# Fitting a Small Binder to a STAS Domain

The target is a bacterial STAS domain-containing protein. The surface covered here is formed mainly by two of its helices, with a few loop residues at one edge. It is a mixed surface: a greasy strip of small and medium-sized side chains runs between polar groups and several positive charges, so a binder needs both nonpolar side chains and well-placed acids. The binder is a minibinder, a single small chain of three helices.

Every structure here was modelled, and every binding effect was estimated by scoring those modelled interfaces; nothing was measured.

Target sequence: MEIKEEPDYKVYYETETATIHFEGTVRLIGANAYVHFTELLDKVLTLESTFPLTADQKPLITVDLKQLNSLNSSGITTLAKFVIKVNQKGNIEMVVQGSKQVSWQKRSLINLKRLMPRLQLEWEE

Starting binder sequence: MRSRFADYEALLAVLLEHEFRRSGRRAAVYEVAVDFIGEFDGTEEETAEAFEAADRIIRRLLRRR

Modelled complex:
Amino acid sequence: MEIKEEPDYKVYYETETATIHFEGTVRLIGANAYVHFTELLDKVLTLESTFPLTADQKPLITVDLKQLNSLNSSGITTLAKFVIKVNQKGNIEMVVQGSKQVSWQKRSLINLKRLMPRLQLEWEE
Amino acid sequence: MRSRFADYEALLAVLLEHEFRRSGRRAAVYEVAVDFIGEFDGTEEETAEAFEAADRIIRRLLRRR
């Protein structure tokens, strides 16, 4: 899957595990900044048939935030919209992987469960 | 310190109630909330606070008689 690379951040999709990885510092401002993120996220959902299955035989998508040090409000709401979209499909399970070393993640990732109650949070110490 | 979002919570409640009356869909109401929150360009903490406030409003709307 295509990689968006900038001096401060990287976002890429790992097809074998159906995992979207966010790394670095994303503090972009302006309408153009998040179009690539939205396009990547939307493209990934079109690949649902390739997602690994859970024990309950449901497609599983993973969002890996363990190496994401900073994300501004526009970035957080872009991710939130994706979570809402996954929840609306109803048949896809979701794991979000965060780091306890990144202070903003505790509170912000709990808010994603408000948008999708069955979302599973996994924490790296 | 008081967040910038606190000044707009009443407006958010009006927007969410309007969408709830219009569509009746929980997901649609959350989408309105997410769009509203994204426009404030707040800190991570302010954004988390705004999501918590939206959740309280939406939960109240869903429980209304």
């Amino acid at each position: 899957m295509e990689i968006k690379e900038e001096p401060d951040y990287k976002v890429y999709y790992e097809t074998e595990t159906a995992t979207i990885h966010f790394e670095g510092t994303v503090r972009l401002i302006g309408a153009n900044a998040y179009v690539h993120f939205t396009e990547l996220l939307d493209k990934v959902l079109t690949l649902e048939s390739t997602f690994p299955l859970t024990a309950d035989q449901k497609p599983l998508i993973t969002v890996d935030l363990k190496q994401l040090n900073s994300l501004n409000s526009s970035g957080i709401t872009t991710l939130a919209k994706f979570v809402i979209k996954v929840n609306q499909k109803g048949n896809i399970e979701m794991v979000v992987q965060g780091s306890k070393q990144v202070s903003w993640q505790k509170r912000s990732l709990i808010n994603l469960k408000r948008l999708m109650p069955r979302l599973q949070l996994e924490w790296e110490e | 310190m008081r967040s910038r979002f606190a000044d707009y919570e009443a407006l958010l409640a009006v927007l969410l109630e309007h969408e709830f009356r219009r569509s009746g869909r929980r997901a649609a109401v959350y989408e309105v909330a997410v769009d509203f929150i994204g426009e404030f360009d707040g800190t991570e903490e302010e954004t988390a606070e705004a999501f918590e406030a939206a959740d309280r409003i939406i939960r109240r709307l869903l429980r209304r008689r």

On the target, one helix offers Ser73, Ser74, Ile76, Thr77, Ala80, Lys81, Ile84 and Gln88. The other offers Trp104, Arg107, Ser108, Asn111, Arg114 and Leu115. Arg27, Ser70 and Leu71 lie in loops. The starting binder met this surface with its helices 2 and 3. Its Val34, Ile37 and Phe51 sat on the nonpolar strip around target Thr77 and Ala80, while its acids Asp35, Glu44, Glu52 and Asp55 paired with target Lys81, Arg27, Arg107 and Arg114. Each round below tests a substitution on the working design, the best design up to that point.

## Round 1: E44S

Binder Glu44, in helix 3, formed a salt bridge with target Arg27, hydrogen-bonded to Ser70 and rested against Trp104. The substitution replaced this long acid with a short, neutral serine.

Predicted affinity was essentially unchanged, and the working design stayed as it was. In the model, Ser44 kept its contact with Trp104 and its side chain hydrogen-bonded to the backbone of Leu71, but the charge pair with Arg27 was gone. The new hydrogen bond may have offset part of that loss, helped by small rearrangements elsewhere.

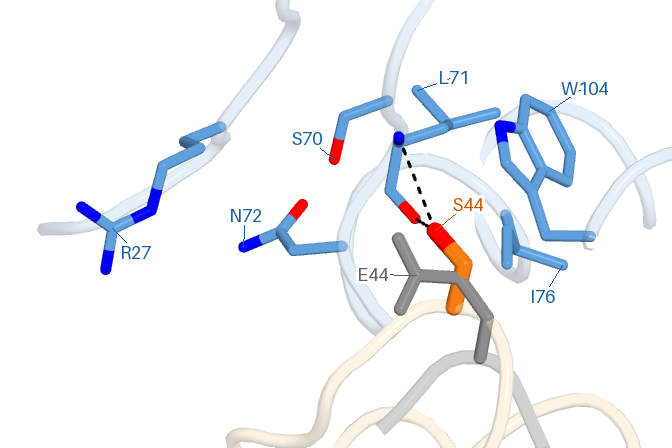
Close-up of E44S, with the old side chain in gray, the new one in orange and target residues Arg27, Ser70, Leu71, Asn72, Ile76 and Trp104 in blue. These views use one predicted model apiece and draw its polar contacts as dashes; the description keeps to bonds found in a majority of the models.

## Round 2: E45D

Next along helix 3, binder Glu45 sat at the margin of the interface, only grazing target Arg107. The substitution kept the negative charge but shortened the side chain.

This change was computed to be favorable, so Asp45 was carried forward. The new residue still made only marginal contact, now with both Trp104 and Arg107. The more visible difference was next door, where Glu44 gained a side-chain hydrogen bond to the backbone of Leu71 and packed against that residue. The gain may therefore have come through Glu44, though the contacts do not prove it.

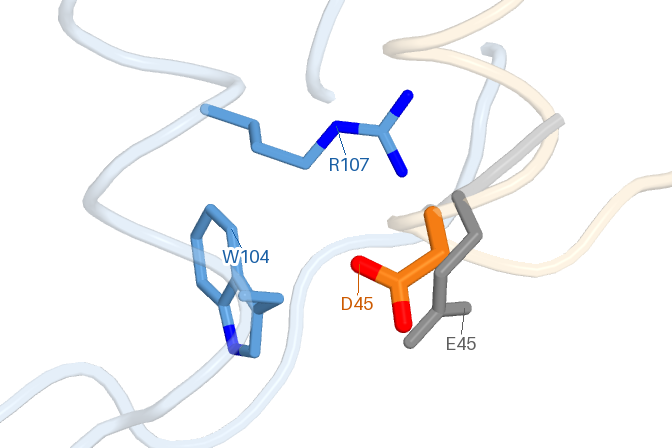
Close-up of E45D beside target residues Trp104 and Arg107.

## Round 3: G42K

Binder Gly42 lies in the loop between helices 2 and 3, where it came close to target Arg27 and Ser73 without making firm contact. The substitution placed a long, positively charged side chain there.

The result was computed to be strongly unfavorable, and Gly42 was kept. The model no longer placed the binder dependably, so there are no new contacts to interpret. One likely problem is charge: lysine brings a positive group near Arg27, which is also positive.

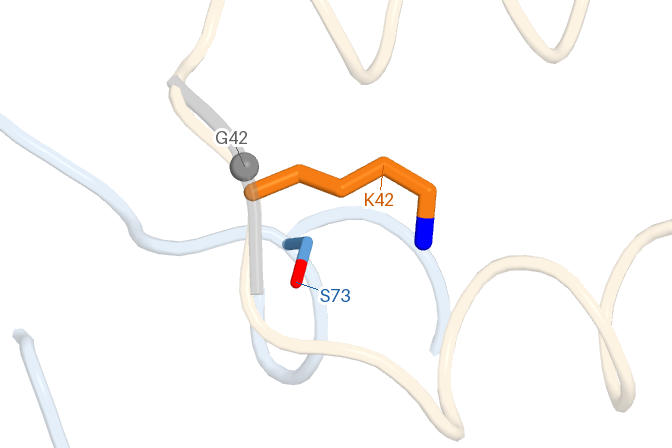
Close-up of G42K beside target residue Ser73.

## Round 4: R26Y

Near the start of helix 2, the side chain of binder Arg26 hydrogen-bonded to the backbone of target Arg114. The substitution exchanged this flexible, charged residue for an aromatic one.

The variant was predicted to bind far more weakly, and Arg26 stayed. Again the modelled placement was too uncertain to support a reading of Tyr26's contacts. Arg26 had made only a single listed contact, which seems too little to account for so large a drop, and the cause remains open.

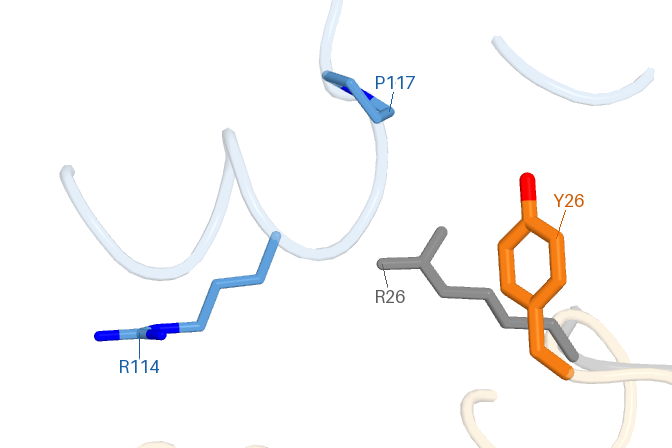
Close-up of R26Y beside target residues Arg114 and Pro117.

## Round 5: E31A

Binder Glu31, in the middle of helix 2, did two jobs: it lay against target Ile84 and hydrogen-bonded to Gln88. The substitution cut it back to a small, nonpolar alanine.

Predicted affinity was lower, so Glu31 was retained. Ala31 only brushed Ile84 and made no contact with Gln88. A backbone hydrogen bond from binder Gly42 to Ser73 appeared, but evidently did not compensate. Alanine is probably too short to cover Ile84, and its side chain cannot hydrogen-bond.

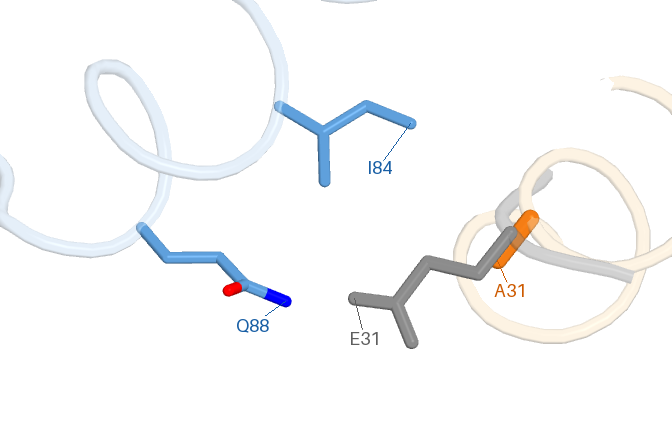
Close-up of E31A beside target residues Ile84 and Gln88.

## Round 6: E44Q

This round returned to binder Glu44, which in the working design bridged to target Arg27, hydrogen-bonded to Ser70 and to the backbone of Leu71, and packed against Leu71, Ile76 and Trp104. Glutamine has nearly the same size and shape but no charge.

The substitution was computed to be unfavorable, and Glu44 remained. Gln44 kept the hydrogen bond to the backbone of Leu71 and the contact with Trp104, but lost the rest. Since size barely changed, the missing negative charge opposite Arg27 is the likeliest reason.

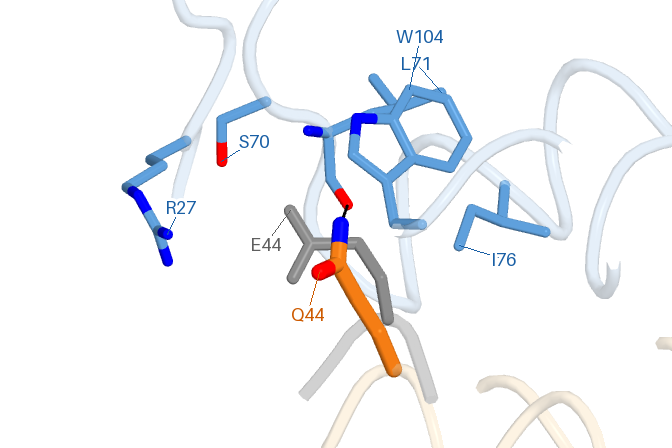
Close-up of E44Q beside target residues Arg27, Ser70, Leu71, Ile76 and Trp104.

## Round 7: E44D

Here the same Glu44, with the same set of contacts, was replaced by aspartate. This is the complementary test to glutamine: the charge stays, but the side chain is shorter.

The variant was predicted to bind far more weakly than the working design, which was left unchanged. No dependable placement emerged from the model, so Asp44's own contacts cannot be described. A plausible inference is that the acid needs glutamate's length to reach its partners from this position.

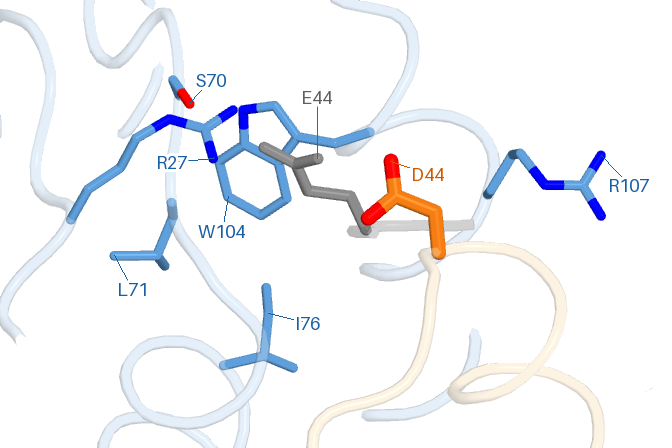
Close-up of E44D beside target residues Arg27, Ser70, Leu71, Ile76, Trp104 and Arg107.

## Round 8: E44S

Serine was then tried again at position 44, this time with Asp45 as its neighbor. Glu44 now had more to lose than in Round 1, because it also touched target Leu71 and Ile76.

This time predicted affinity was lower, and Glu44 was kept once more. Ser44 retained only its contact with Trp104. Elsewhere, binder Val34 reached Ile84 and Gly42 gained a backbone hydrogen bond to Ser73, while Ala48 lost its backbone hydrogen bond to Asn111. Serine is probably too small, and lacks the charge, to replace the fuller network Glu44 had formed. The same substitution can thus score differently once its surroundings change.

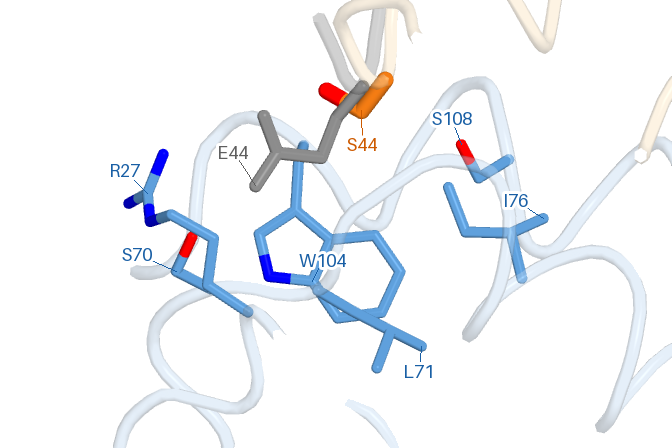
Close-up of E44S in the Asp45 background, beside target residues Arg27, Ser70, Leu71, Ile76, Trp104 and Ser108.

## Round 9: A27E

Binder Ala27, near the start of helix 2, lay at the rim of the interface and just reached target Gln88. The substitution introduced a longer, negatively charged side chain.

Predicted affinity held level, and the working design kept Ala27. Glu27 made only slight contact with Asn87 and Gln88. Both are polar but uncharged, so the added acid had no opposite charge there to pair with, which may be why it brought no gain.

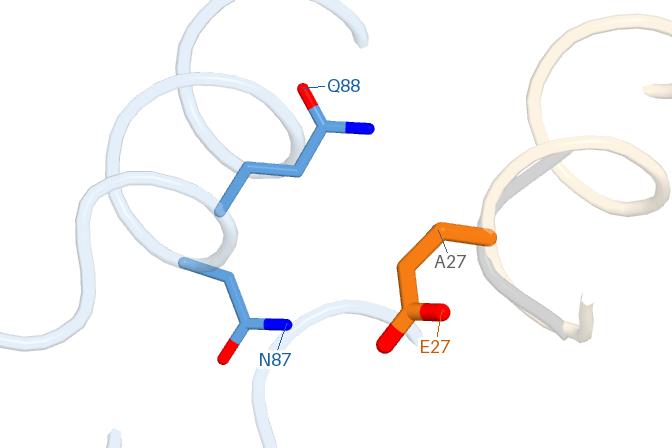
Close-up of A27E beside target residues Asn87 and Gln88.

## Round 10: E49P

Binder Glu49, within helix 3, packed against target Arg107 and formed a salt bridge with it. The substitution put proline in its place.

It was computed to be strongly unfavorable, and Glu49 stayed. The modelled complex lost its dependable placement, leaving no new contacts to read. Proline fits poorly inside a helix, so it probably disturbed helix 3 itself, in addition to removing the charge facing Arg107.

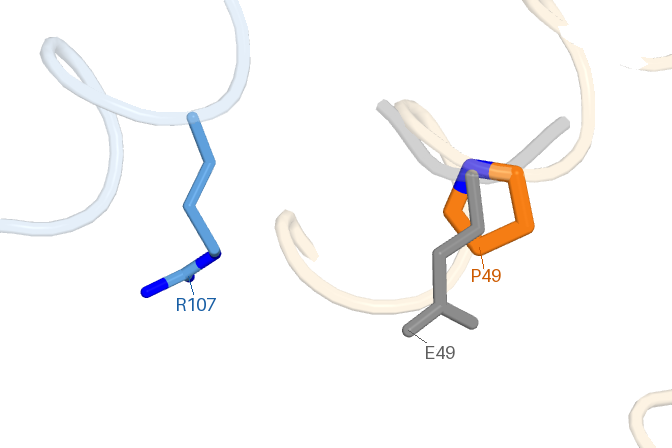
Close-up of E49P beside target residue Arg107.

## Round 11: Y30Q

In helix 2, binder Tyr30 packed against target Leu115. The substitution replaced its aromatic ring with a smaller, polar, uncharged side chain.

The variant was predicted to bind more tightly, and Gln30 joined Asp45 in the working design. The whole pose shifted. Gln30 lay against Ile84, while binder Val34 moved onto Leu115 and gave up Lys81. Asp41 gained a hydrogen bond to Ser73, and Glu44 packed on Arg107. Against this, Arg26 and Glu31 lost their hydrogen bonds to the Arg114 backbone and Gln88. With so much moving together, the contacts do not single out a cause; relief from the bulky ring is one possibility.

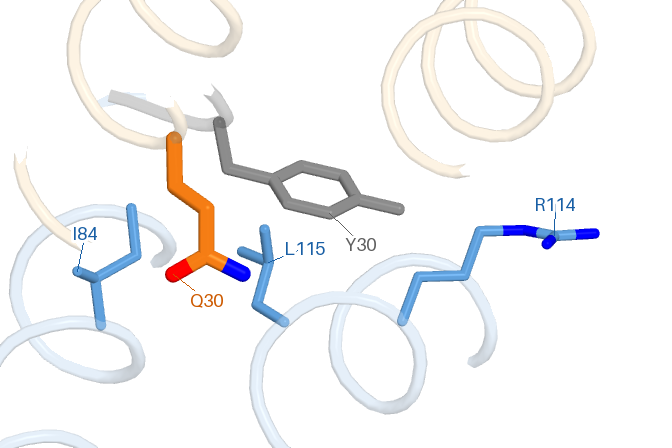
Close-up of Y30Q beside target residues Ile84, Arg114 and Leu115.

## Round 12: A27H

Position 27 came up again. In the shifted pose, binder Ala27 packed against target Gln88, and the substitution offered a larger, polar ring.

Predicted affinity was lower, so Ala27 remained. Locally the new residue looked well engaged: His27 hydrogen-bonded to Asn87 and still packed on Gln88. Farther away, however, Val34 and Phe51 lost Leu115, and Glu44 lost Arg107, while other contacts formed around Thr77, Ala80 and Lys81. The larger side chain may have nudged the binder out of its preferred seat, but the contacts leave this uncertain.

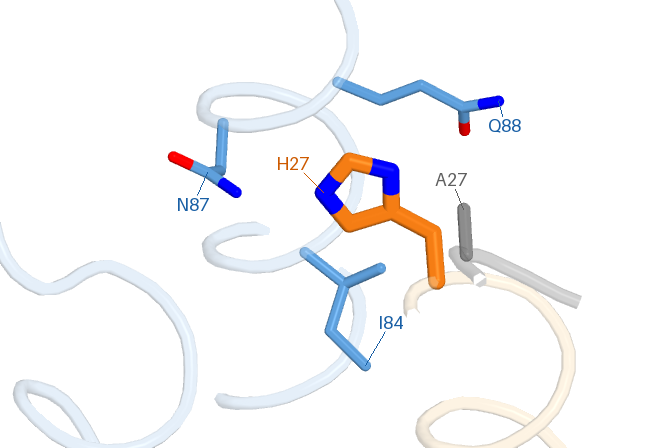
Close-up of A27H beside target residues Ile84, Asn87 and Gln88.

## Round 13: G42L

Binder Gly42, in the loop, now had no steady contact with the target. The substitution tested a bulky nonpolar side chain, without the charge that lysine had carried.

It was computed to be unfavorable, though less severely than lysine, and Gly42 was kept. Leu42 merely grazed Ser73. Nearby, Phe40 gained a backbone hydrogen bond to Ser73 as Asp41 lost its own, and several packing contacts were exchanged. A greasy side chain probably gains little beside a polar serine.

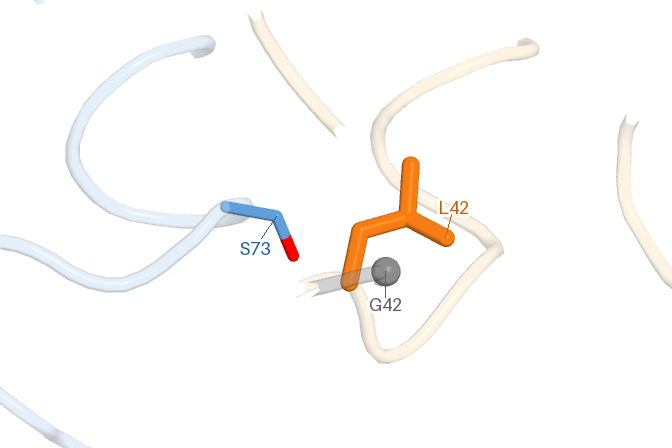
Close-up of G42L, with the old binder laid onto the new pose, beside target residue Ser73.

## Round 14: Y8F

Binder Tyr8 sits in helix 1, away from the target, and touched none of it. The substitution removed only the ring's hydroxyl group.

The variant was predicted to bind more weakly, and Tyr8 stayed. Phe8 did not touch the target either, so any effect must have been indirect. Glu44 lost its packing on Arg107, and Phe51 exchanged Leu115 for Ala80. The contacts do not show how a lost hydroxyl would cause this.

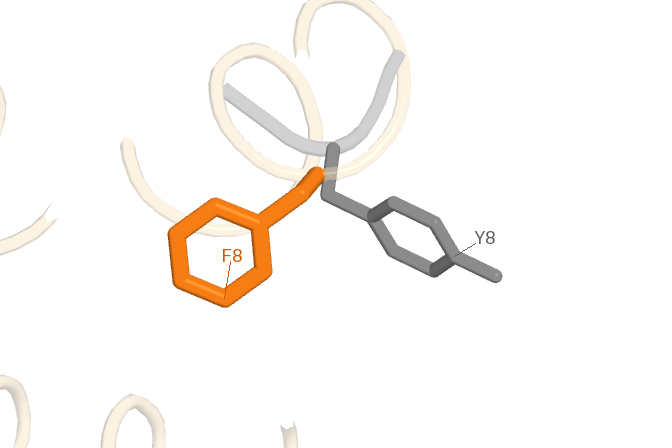
Close-up of Y8F, with no target residue close enough to be drawn.

## Round 15: A48I

Binder Ala48, on the face of helix 3 turned toward the target, lightly touched Asn111. The substitution added a much larger nonpolar side chain.

Predicted affinity was lower, so Ala48 remained. Ile48 did pack against Arg107, but Val34 and Phe51 both lost their contact with Leu115, and only Val34 found a replacement, in Lys81. The likeliest reading is that the added bulk cost more in fit than it gained in contact.

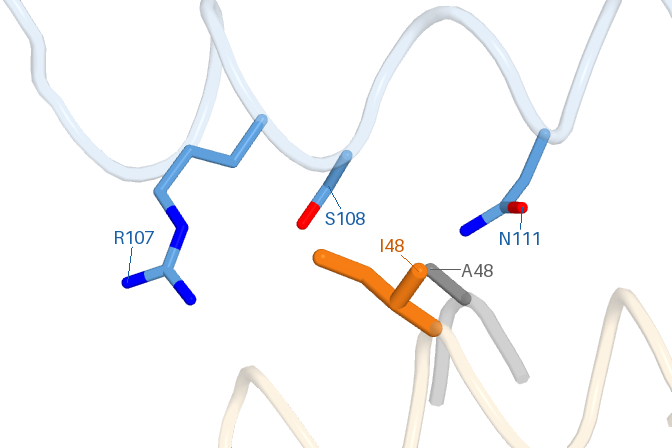
Close-up of A48I beside target residues Arg107, Ser108 and Asn111.

## Round 16: D55F

Toward the end of helix 3, binder Asp55 packed against target Arg114 and formed a salt bridge with it. The substitution gave up that charge pair for a large aromatic ring.

It was computed to be favorable, and Phe55 entered the working design. The ring packed on Asn111, Arg114 and Leu115. The pose shifted as well: Val34 regained Lys81, Ile37 settled on Thr77, and Gly38 made a backbone hydrogen bond to Ser74, while Gln30 left Ile84, Val34 left Leu115 and Asp41 lost Ser73. A large nonpolar ring suits Leu115 better than an acid does, which probably helped, though the shift may have contributed too.

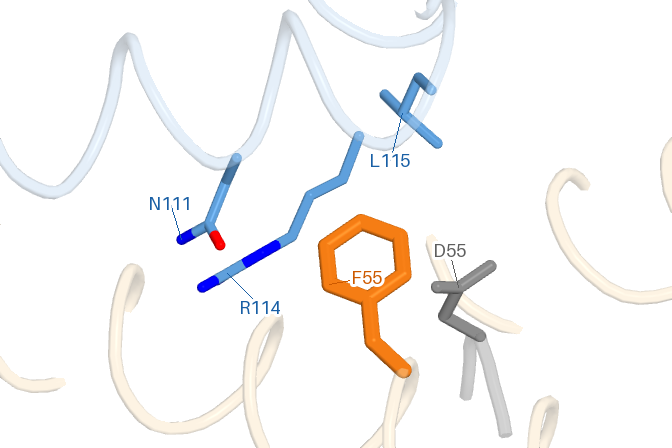
Close-up of D55F beside target residues Asn111, Arg114 and Leu115.

## The best design

The best design overall was the last working design, carrying E45D + Y30Q + D55F. It was predicted to bind far more tightly than the starting binder, with a confidently modelled interface.

Final binder sequence: MRSRFADYEALLAVLLEHEFRRSGRRAAVQEVAVDFIGEFDGTEDETAEAFEAAFRIIRRLLRRR

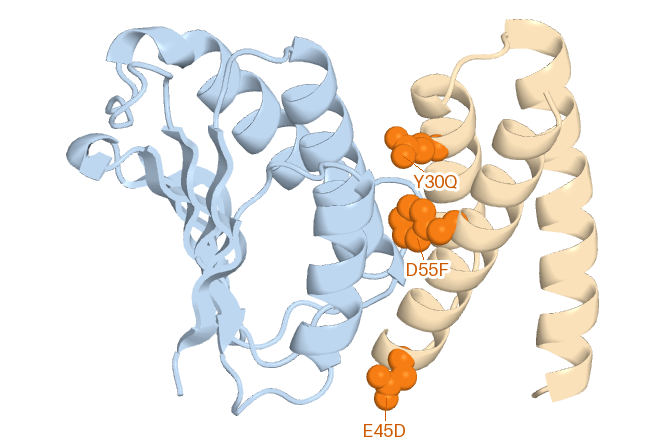
The whole final complex, with the target in pale blue, the binder in pale orange and the side chains that differ from the start as orange spheres.

## What this target wants from a binder

The predictions favor a binder that matches the target's positive charges with acids of the right length. Position 44 is the clearest case. Glutamate reached Arg27, Ser70 and Leu71, and once Asp45 was in place, glutamine, aspartate and serine all scored worse, which suggests that charge and length both matter. Glu49 and Glu52 face Arg107, and Asp35 faces Lys81; of these, only Glu49 was tested, and only with proline, so the value of its charge alone is unknown. What that test does advise is keeping proline out of the middle of helix 3.

Between the charges, the target wants nonpolar cover. Val34, Ile37 and Phe51 supply it around Thr77 and Ala80, though none was varied. At position 55, an aromatic ring over Leu115 and Arg114 was favored over a salt bridge, so a charge pair is not always the best use of a position. At position 31, a side chain long enough to lie on Ile84 was favored over alanine.

Size needs restraint elsewhere. Ala48 was favored over isoleucine where helix 3 sits close to the target, and Gly42 over both lysine and leucine in the loop. At the rim, position 27 gained nothing from glutamate and lost with histidine, so alanine is the safer choice. Glutamine was favored over tyrosine at position 30, and aspartate over glutamate at position 45, but their contacts explain these gains only partly. Arg26 and Tyr8 are also best left alone, for reasons the models do not reveal.